# Redesigning an antibody against a Burkholderia pseudomallei fimbrial protein

The target, a fimbrial protein from Burkholderia pseudomallei: GATAFDISVSCDEYAGNVVTSFEHGPTANENGNLDVEDPNDGQSATGVQIQLVNGDVSPIKVGDLSTMKTVPVEASTPTPIPFFARYYATGKSGAGKVRTHVTFVIQML

The starting antibody Fv, numbered sequentially along each chain: VH: QVQLQESGPGLVKPSQTLSLTCTVSAYIFSPGYTWNWIRQHPGKGLEWIGYILYRGSTNYNPSLKSRVTISRDTSKNQFSLKLSSVTAADTAVYYCARDNYWIPEDSWGQGTTLTVSS VL: DIQMTQSPSSLSASVGDRVTITCRASQNTLNHVAWYQQKPGKVPKPLIYSASTLFSGVPSRFSGSGSGTDFTLTISSLQPEDVATYFCHQDLTTPYTFGAGTKLELK

Computed backbone of the complex, before any changes:
């Protein structure tokens, strides 16, 4: 299944479109997914990646802004931007801990 | 299925203020959408005028910003356009439209013709 | 502001022809491009959103392609009912903008 999460954006004076940019970093891979951290610690899951997904269930490729949705925000008003994280199988899965991370930036458009 | 219907005077004299209303039916005025005004000059393309959001925030085309006001009346399920100091250049078909900024599902009214003539 | 430059301005084609219409944006649109069909005397009708996704009920002969700044609407086999003016549209950033339109006629 997929795990839901929001990024809430509140801007003091800005009103207009924003886009969430998930940054290409140490866990980001060539499939546009996120790798499990510490893969060789004997406790971490194998054969699985984490795929980020927009609120409309369209897939995100980390580092590729063309896969992101734009959202109009109102000044001084929290705007939740919905996302999902889901497991993406890359082969035979091995049970274990799943921990990953990604940096995001909110770009004003 | 959401339905939008424009209403307005049809004819306006130069220098007056155009006032149009879009009535939304089958669905209520709600968050998650932009509520747009768009116009089409005779024999020409489409020009986005602006939108209003559920909480009242607006965004206008800079070319029209000094003359345009978009407002809403949530109790009547309506949003409205006022365009001041009209000239013959404002003669166009005016459309209202709703767009869902997650999965665009454009719903347009039928359009209403406005003629600016002395 | 993002300008949408559409070509050709008009074209004539025969029933069954493959038709392509192009649109170039002055800046990266992040694929926030839609295509509209406007038949004579009618309101514009959406065909494509997010550059390549068909709106519900749109015949499969319509397709969209492209990314970033260059986009194409294709009709794989032209039908008589496809006589219309077609517009591209960006909704990445305000002011939202349309191409000038492509008038498609039958030969």

Every structure and binding outcome here is a prediction, with no experiment behind it.

## Heavy-chain Tyr101Leu + light-chain His32Gln

Does this pair of changes damage binding? It does: predicted binding suffers, so the starting antibody remains the reference.

Heavy-chain Tyr101 rests on target Val71 and Pro72, while light-chain His32 hydrogen-bonds to the target's Met68 backbone and lies against Lys69 and Thr70. Losing both rings may loosen that fit, but the design has no reliable pose from which to read new contacts.

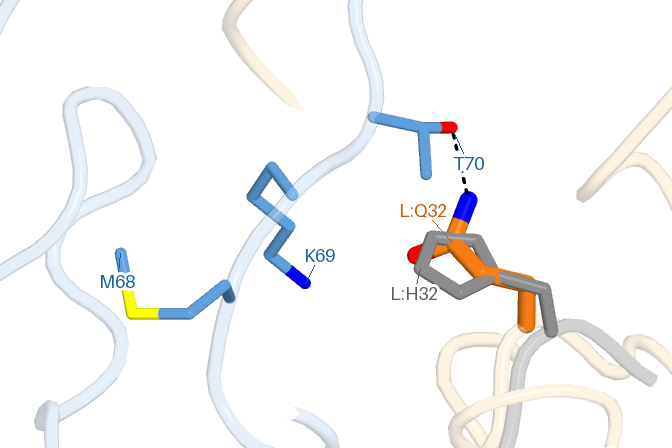
Light-chain His32Gln beside target Met68, Lys69 and Thr70, with the old side chain gray, the new one orange and the target blue. Throughout, dashed lines are the polar contacts of just the one model drawn; only those that persist from model to model count as bonds in the text.

## Heavy-chain Arg55His + Trp102Ile

What is the verdict on Arg55His + Trp102Ile? Strongly detrimental, by prediction.

Heavy-chain Arg55 contacts target Glu74 and Thr77, and heavy-chain Trp102 covers target Lys69, Val71, Ile81 and Pro82. Isoleucine probably cannot span that broad patch, though the new pose is uncertain and neither change is tested alone.

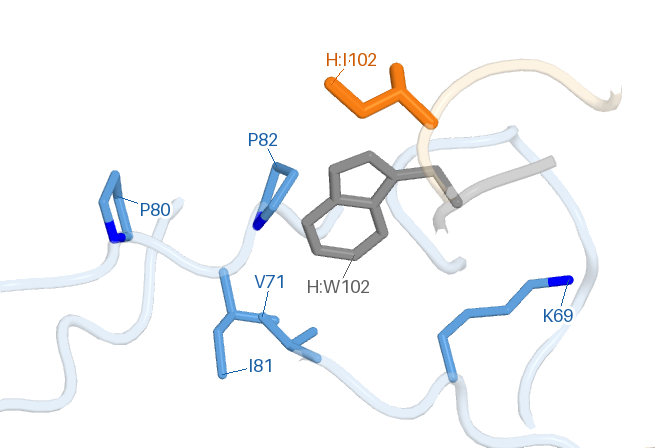
Heavy-chain Trp102Ile, overlaid on the reference pose, near target Lys69, Val71, Ile81 and Pro82.

## Heavy-chain Ser57Asn + Ile103Val + light-chain Leu30Lys + Ser50Asp

Do these changes weaken or strengthen the association? They are predicted to weaken it greatly.

Heavy-chain Ser57 hydrogen-bonds to target Glu74, and heavy-chain Ile103 touches target Asp56. Light-chain Leu30 meets target Leu65, while light-chain Ser50 grazes target Lys69. No dependable pose emerges, but a charge beside greasy Leu65 and disturbed bonds to Glu74 are plausible costs.

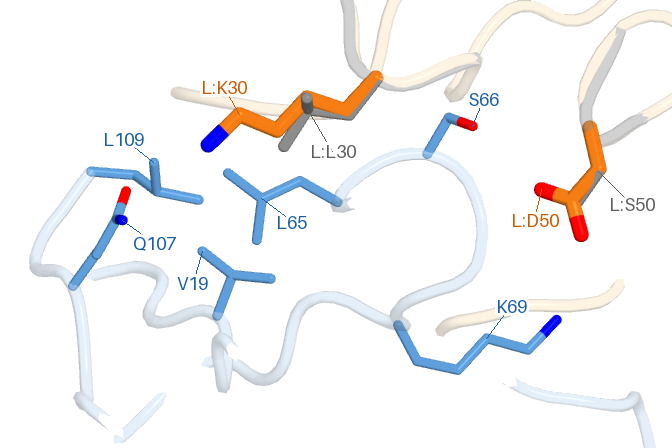
Light-chain Leu30Lys + Ser50Asp, overlaid on the reference pose, near target Leu65, Ser66 and Lys69.

## Light-chain Asn31Leu + Tyr96Leu

Up, down or flat: where does Asn31Leu + Tyr96Leu send predicted binding? Far down.

Light-chain Asn31 sits against target Ser66, and light-chain Tyr96 hydrogen-bonds to target Asn17. The leucines cannot be placed with confidence, but their side chains offer these polar residues no hydrogen bond, which may explain the loss.

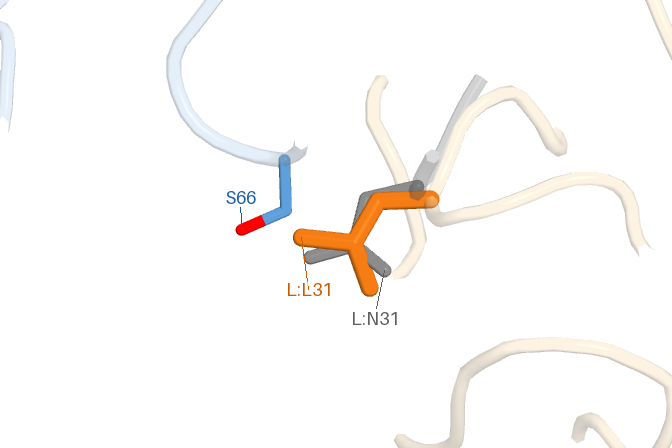
Light-chain Asn31Leu beside target Ser66.

## Heavy-chain Arg55Met + Ser57Gly + light-chain Leu30Ile + Asn31Tyr

Is this design predicted to improve on the reference? No, it is a large step backward.

The original heavy-chain pair contacts target Glu74 and Thr77, and the light-chain pair contacts target Leu65 and Ser66. Glycine removes the hydroxyl that bonds to Glu74, one possible cause, but the new arrangement is unresolved.

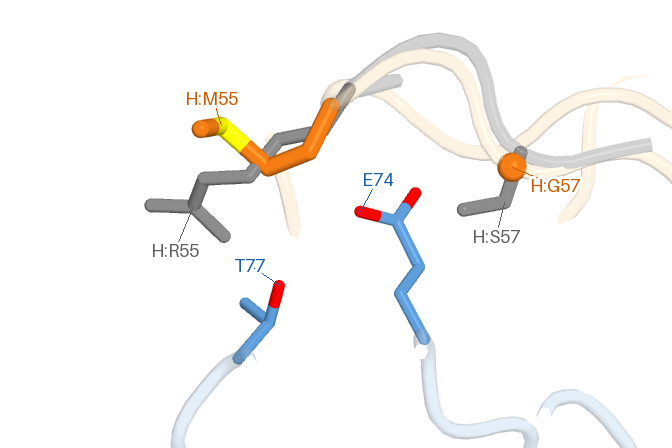
Heavy-chain Arg55Met + Ser57Gly beside target Glu74 and Thr77.

## Heavy-chain Gly56Val + Tyr101Leu + light-chain Asn31Gly + Tyr96Thr

Does this combination harm binding? It does, and severely in the prediction.

Heavy-chain Gly56, which only brushes target Glu74, gains bulk. The other changes shrink side chains that reach target Val71, Pro72, Ser66 and Asn17. Threonine may be too short to inherit tyrosine's bond to Asn17, although no trustworthy pose confirms this.

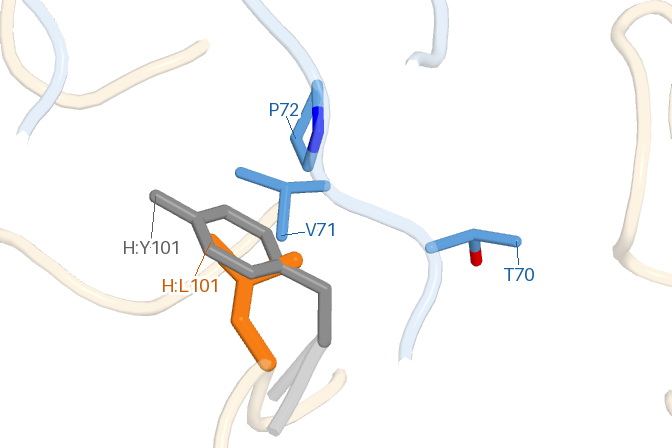
Heavy-chain Tyr101Leu beside target Thr70, Val71 and Pro72.

## Heavy-chain Ser57Ile + Asn59Gln + light-chain Leu30Val + His32Tyr

What is the verdict on this set? Highly detrimental to predicted binding.

Isoleucine cannot reproduce heavy-chain Ser57's side-chain bond to target Glu74, and tyrosine may be too long for light-chain His32's bond to target Met68. Light-chain Leu30 shortens beside target Leu65, while heavy-chain Asn59, which skims target Ala15 and Gly16, lengthens. Where the replacements settle is unclear.

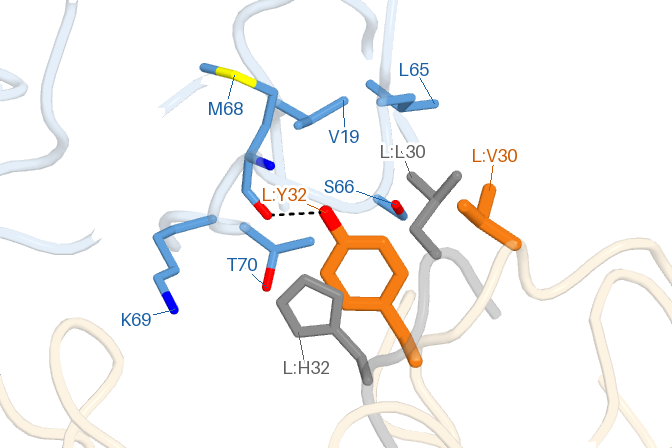
Light-chain His32Tyr + Leu30Val near target Leu65, Met68, Lys69 and Thr70.

## Heavy-chain Thr34Tyr + Arg55His + Ser57Glu + light-chain Leu92His

Does this design loosen or tighten the association? It loosens the modelled association sharply.

Heavy-chain Arg55 and Ser57 both contact target Glu74, so removing a positive charge and adding a negative one could repel it. Rings also replace heavy-chain Thr34, near target Pro72, and light-chain Leu92, against target Leu109. The pose is too uncertain to show which matters.

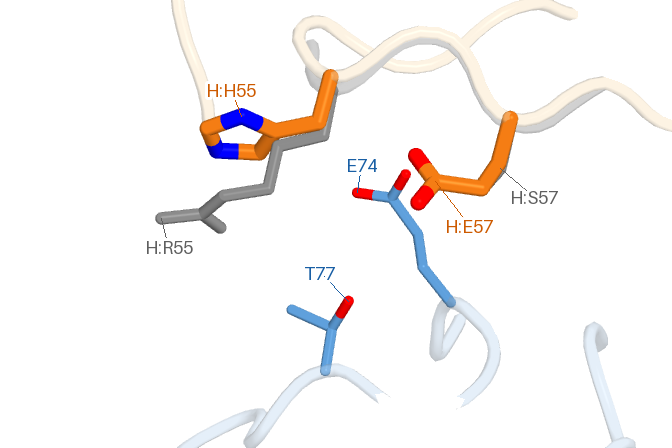
Heavy-chain Arg55His + Ser57Glu, overlaid on the reference pose, beside target Glu74 and Thr77.

## Heavy-chain Arg55Tyr + Asn59Asp

Is binding up, down or flat with Arg55Tyr + Asn59Asp? Down, by a wide predicted margin.

Heavy-chain Arg55 lies against target Glu74 and Thr77, while heavy-chain Asn59 scarcely reaches target Ala15 and Gly16. Both changes make the loop more negative, which may suit Glu74 poorly, though no clear pose supports that inference.

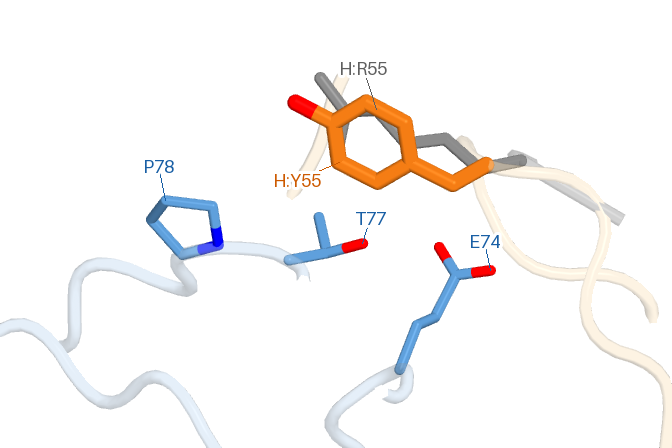
Heavy-chain Arg55Tyr beside target Glu74, Thr77 and Pro78.

## Heavy-chain Leu53Asp + light-chain Thr93Ser

Is Leu53Asp + Thr93Ser expected to beat the reference? No, it falls far behind.

Heavy-chain Leu53 nestles against target Pro72 and Glu74, and light-chain Thr93 touches target Leu109. The new contacts are unknown, but aspartate would trade nonpolar packing for a like charge near Glu74, and serine gives up a methyl group.

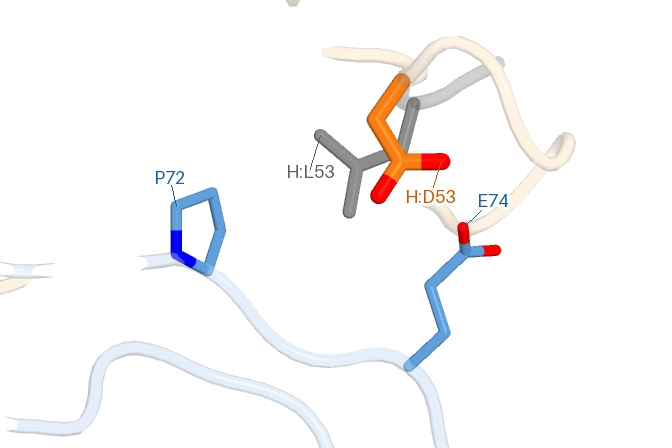
Heavy-chain Leu53Asp, overlaid on the reference pose, beside target Pro72 and Glu74.

## Heavy-chain Arg55Leu

Does Arg55Leu damage binding? It doesn't: predicted binding is about the same, and the starting antibody stays the reference.

Leucine keeps arginine's contacts with target Glu74 and Thr77 and adds a backbone hydrogen bond to Glu74. Heavy-chain Thr34 also settles against target Pro72. The positive charge therefore seems dispensable, and its loss alone is unlikely to explain the earlier setbacks.

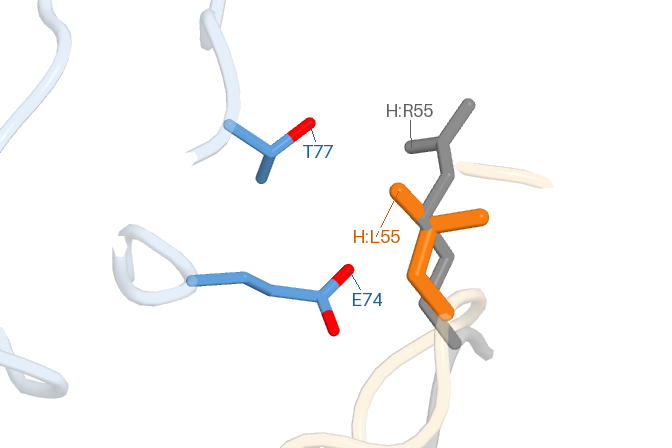
Heavy-chain Arg55Leu beside target Glu74 and Thr77.

## Heavy-chain Gly56Asn + Ser57Asn + Ile103Gly + light-chain Tyr96Ser

What is the verdict here? The prediction is heavily unfavorable.

The asparagines add bulk where the heavy chain meets target Glu74, glycine deletes the side chain touching target Asp56, and serine probably falls short of target Asn17. With no convincing pose, the blame cannot be divided.

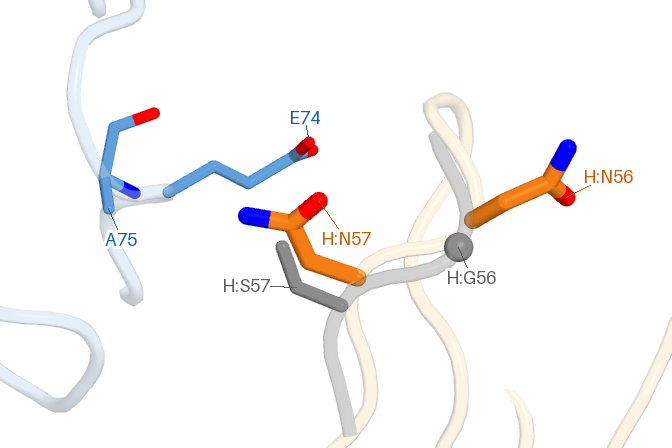
Heavy-chain Gly56Asn + Ser57Asn beside target Glu74 and Ala75.

## Light-chain Thr94Gln

Does Thr94Gln weaken or strengthen the association? It is predicted to strengthen it, and this design becomes the reference.

Light-chain Thr94 has no lasting target contact. Glutamine hydrogen-bonds to target Asn17, and the backbone of light-chain Asp91 now does too. The longer side chain apparently bridges a gap, bringing an amide that can both donate and accept hydrogen bonds to a matching partner.

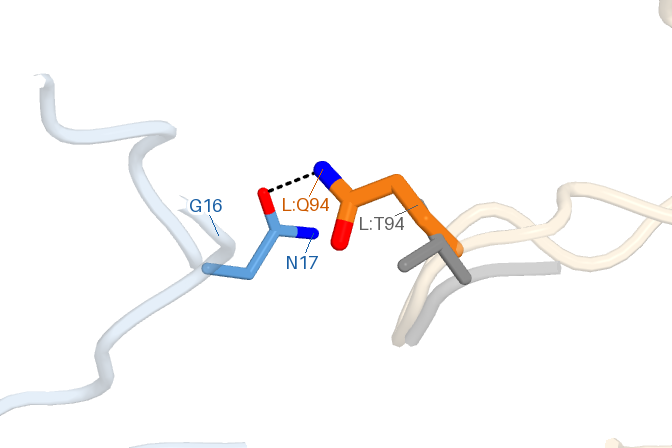
Light-chain Thr94Gln beside target Gly16 and Asn17.

## Heavy-chain Tyr33Ile + Tyr101Thr

Up, down or flat for Tyr33Ile + Tyr101Thr? Predicted binding goes up, and both changes join light-chain Thr94Gln in the reference.

Heavy-chain position 33 makes no steady target contact before or after. At position 101, threonine meets target Lys69, where tyrosine lay on Val71 and Pro72. Heavy-chain Pro31, Thr34 and Trp102 gain contacts with target Pro80, Pro72 and Gly55 respectively, while heavy-chain Ile103 leaves target Asp56. Shedding two bulky rings may let the loops seat better, but neither change can claim the credit alone.

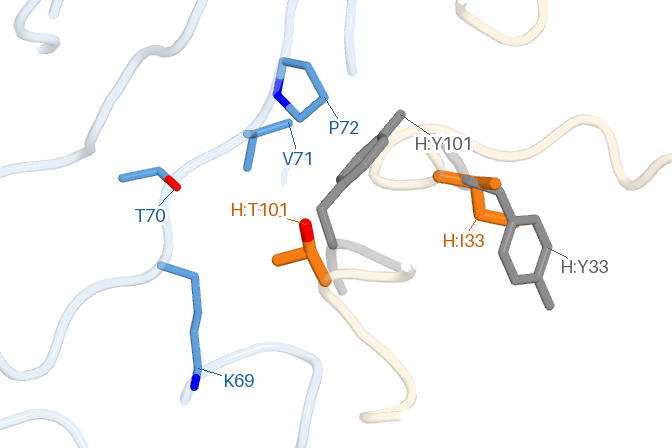
Heavy-chain Tyr33Ile + Tyr101Thr with target Lys69, Thr70, Val71 and Pro72.

## Heavy-chain Pro31Ile + Tyr51Phe + light-chain Leu30Met + Leu92Pro

Is this combination a predicted improvement on the reference? Yes, and all four changes carry forward.

Heavy-chain Ile31 keeps proline's contact with target Pro80 and adds Thr79. Heavy-chain Phe51 rests on target Gly16, whereas tyrosine only grazed Asn17 and Pro72. Flexible light-chain Met30 extends beyond target Leu65 to Val19 and Leu109. Light-chain Pro92 gives up Leu109 but retains the backbone bond to target Asn17.

Elsewhere in the heavy chain, Leu53 gains target Val73, the Tyr54 backbone bonds to target Glu74, Ser57 bonds to the target's Ala75 backbone, and Trp102 loses target Ile81. Broader nonpolar packing and the added hydrogen bonds plausibly explain the shared gain.

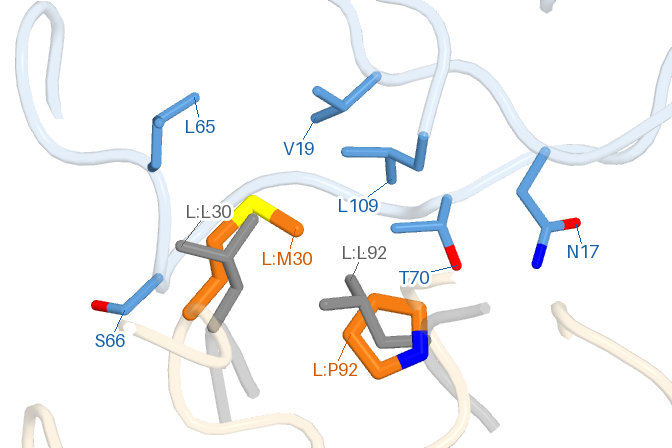
Light-chain Leu30Met + Leu92Pro near target Asn17, Val19, Leu65 and Leu109.

## Heavy-chain Leu53Ile

Does Leu53Ile hurt binding? It does: predicted binding drops steeply, so leucine stays.

Isoleucine still touches target Pro72 and Glu74 but loses Val73. Heavy-chain Tyr54 also loses its backbone bond to Glu74, and heavy-chain Ile31 parts from target Thr79. The two side chains are equally large, so shape is the likely cause: branching closer to the backbone may displace the loop.

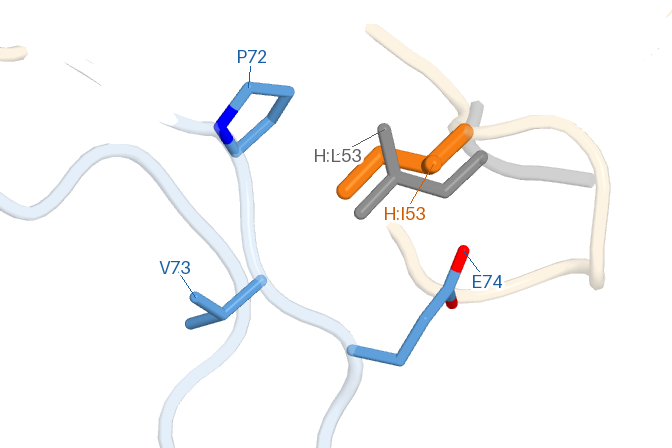
Heavy-chain Leu53Ile beside target Pro72, Val73 and Glu74.

## What this target wants from a binder

The best design combines heavy-chain Pro31Ile + Tyr33Ile + Tyr51Phe + Tyr101Thr with light-chain Leu30Met + Leu92Pro + Thr94Gln. Its interface is confidently modelled, and its predicted binding is far better than the starting antibody's.

Its sequence: VH: QVQLQESGPGLVKPSQTLSLTCTVSAYIFSIGITWNWIRQHPGKGLEWIGFILYRGSTNYNPSLKSRVTISRDTSKNQFSLKLSSVTAADTAVYYCARDNTWIPEDSWGQGTTLTVSS VL: DIQMTQSPSSLSASVGDRVTITCRASQNTMNHVAWYQQKPGKVPKPLIYSASTLFSGVPSRFSGSGSGTDFTLTISSLQPEDVATYFCHQDPTQPYTFGAGTKLELK

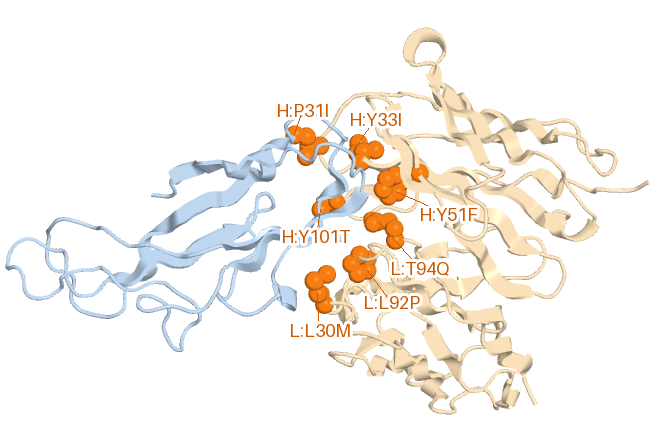
The final complex, with the target pale blue, the antibody pale orange and the changed side chains as orange spheres.

The predictions favor hydrogen bonds around two target residues. Asn17 pairs with light-chain Gln94 and Tyr96, polar side chains long enough to reach it, and with the backbone at light-chain positions 91 and 92. Glu74 pairs with the small hydroxyl side chain of heavy-chain Ser57 and the backbone at heavy-chain positions 54, 55 and 57. Polar side chains also engage the target's backbone: light-chain His32 at Met68, heavy-chain Thr101 at Thr70 and heavy-chain Asn59 at Ala15.

Around these, the models favor well-shaped nonpolar packing. Heavy-chain Leu53, on target Pro72 through Glu74, has the most direct evidence. Broad heavy-chain Trp102 covers target Val71 and Pro82, heavy-chain Ile31 and Phe51 meet target Pro80 and Gly16 respectively, and light-chain Met30 spans target Val19, Leu65 and Leu109.

The predictions argue against isoleucine at heavy-chain position 53. They also disfavor adding acidic residues near target Glu74, or replacing heavy-chain Ser57 or Trp102 or light-chain Asn31, His32 or Tyr96, though those warnings rest only on combined changes.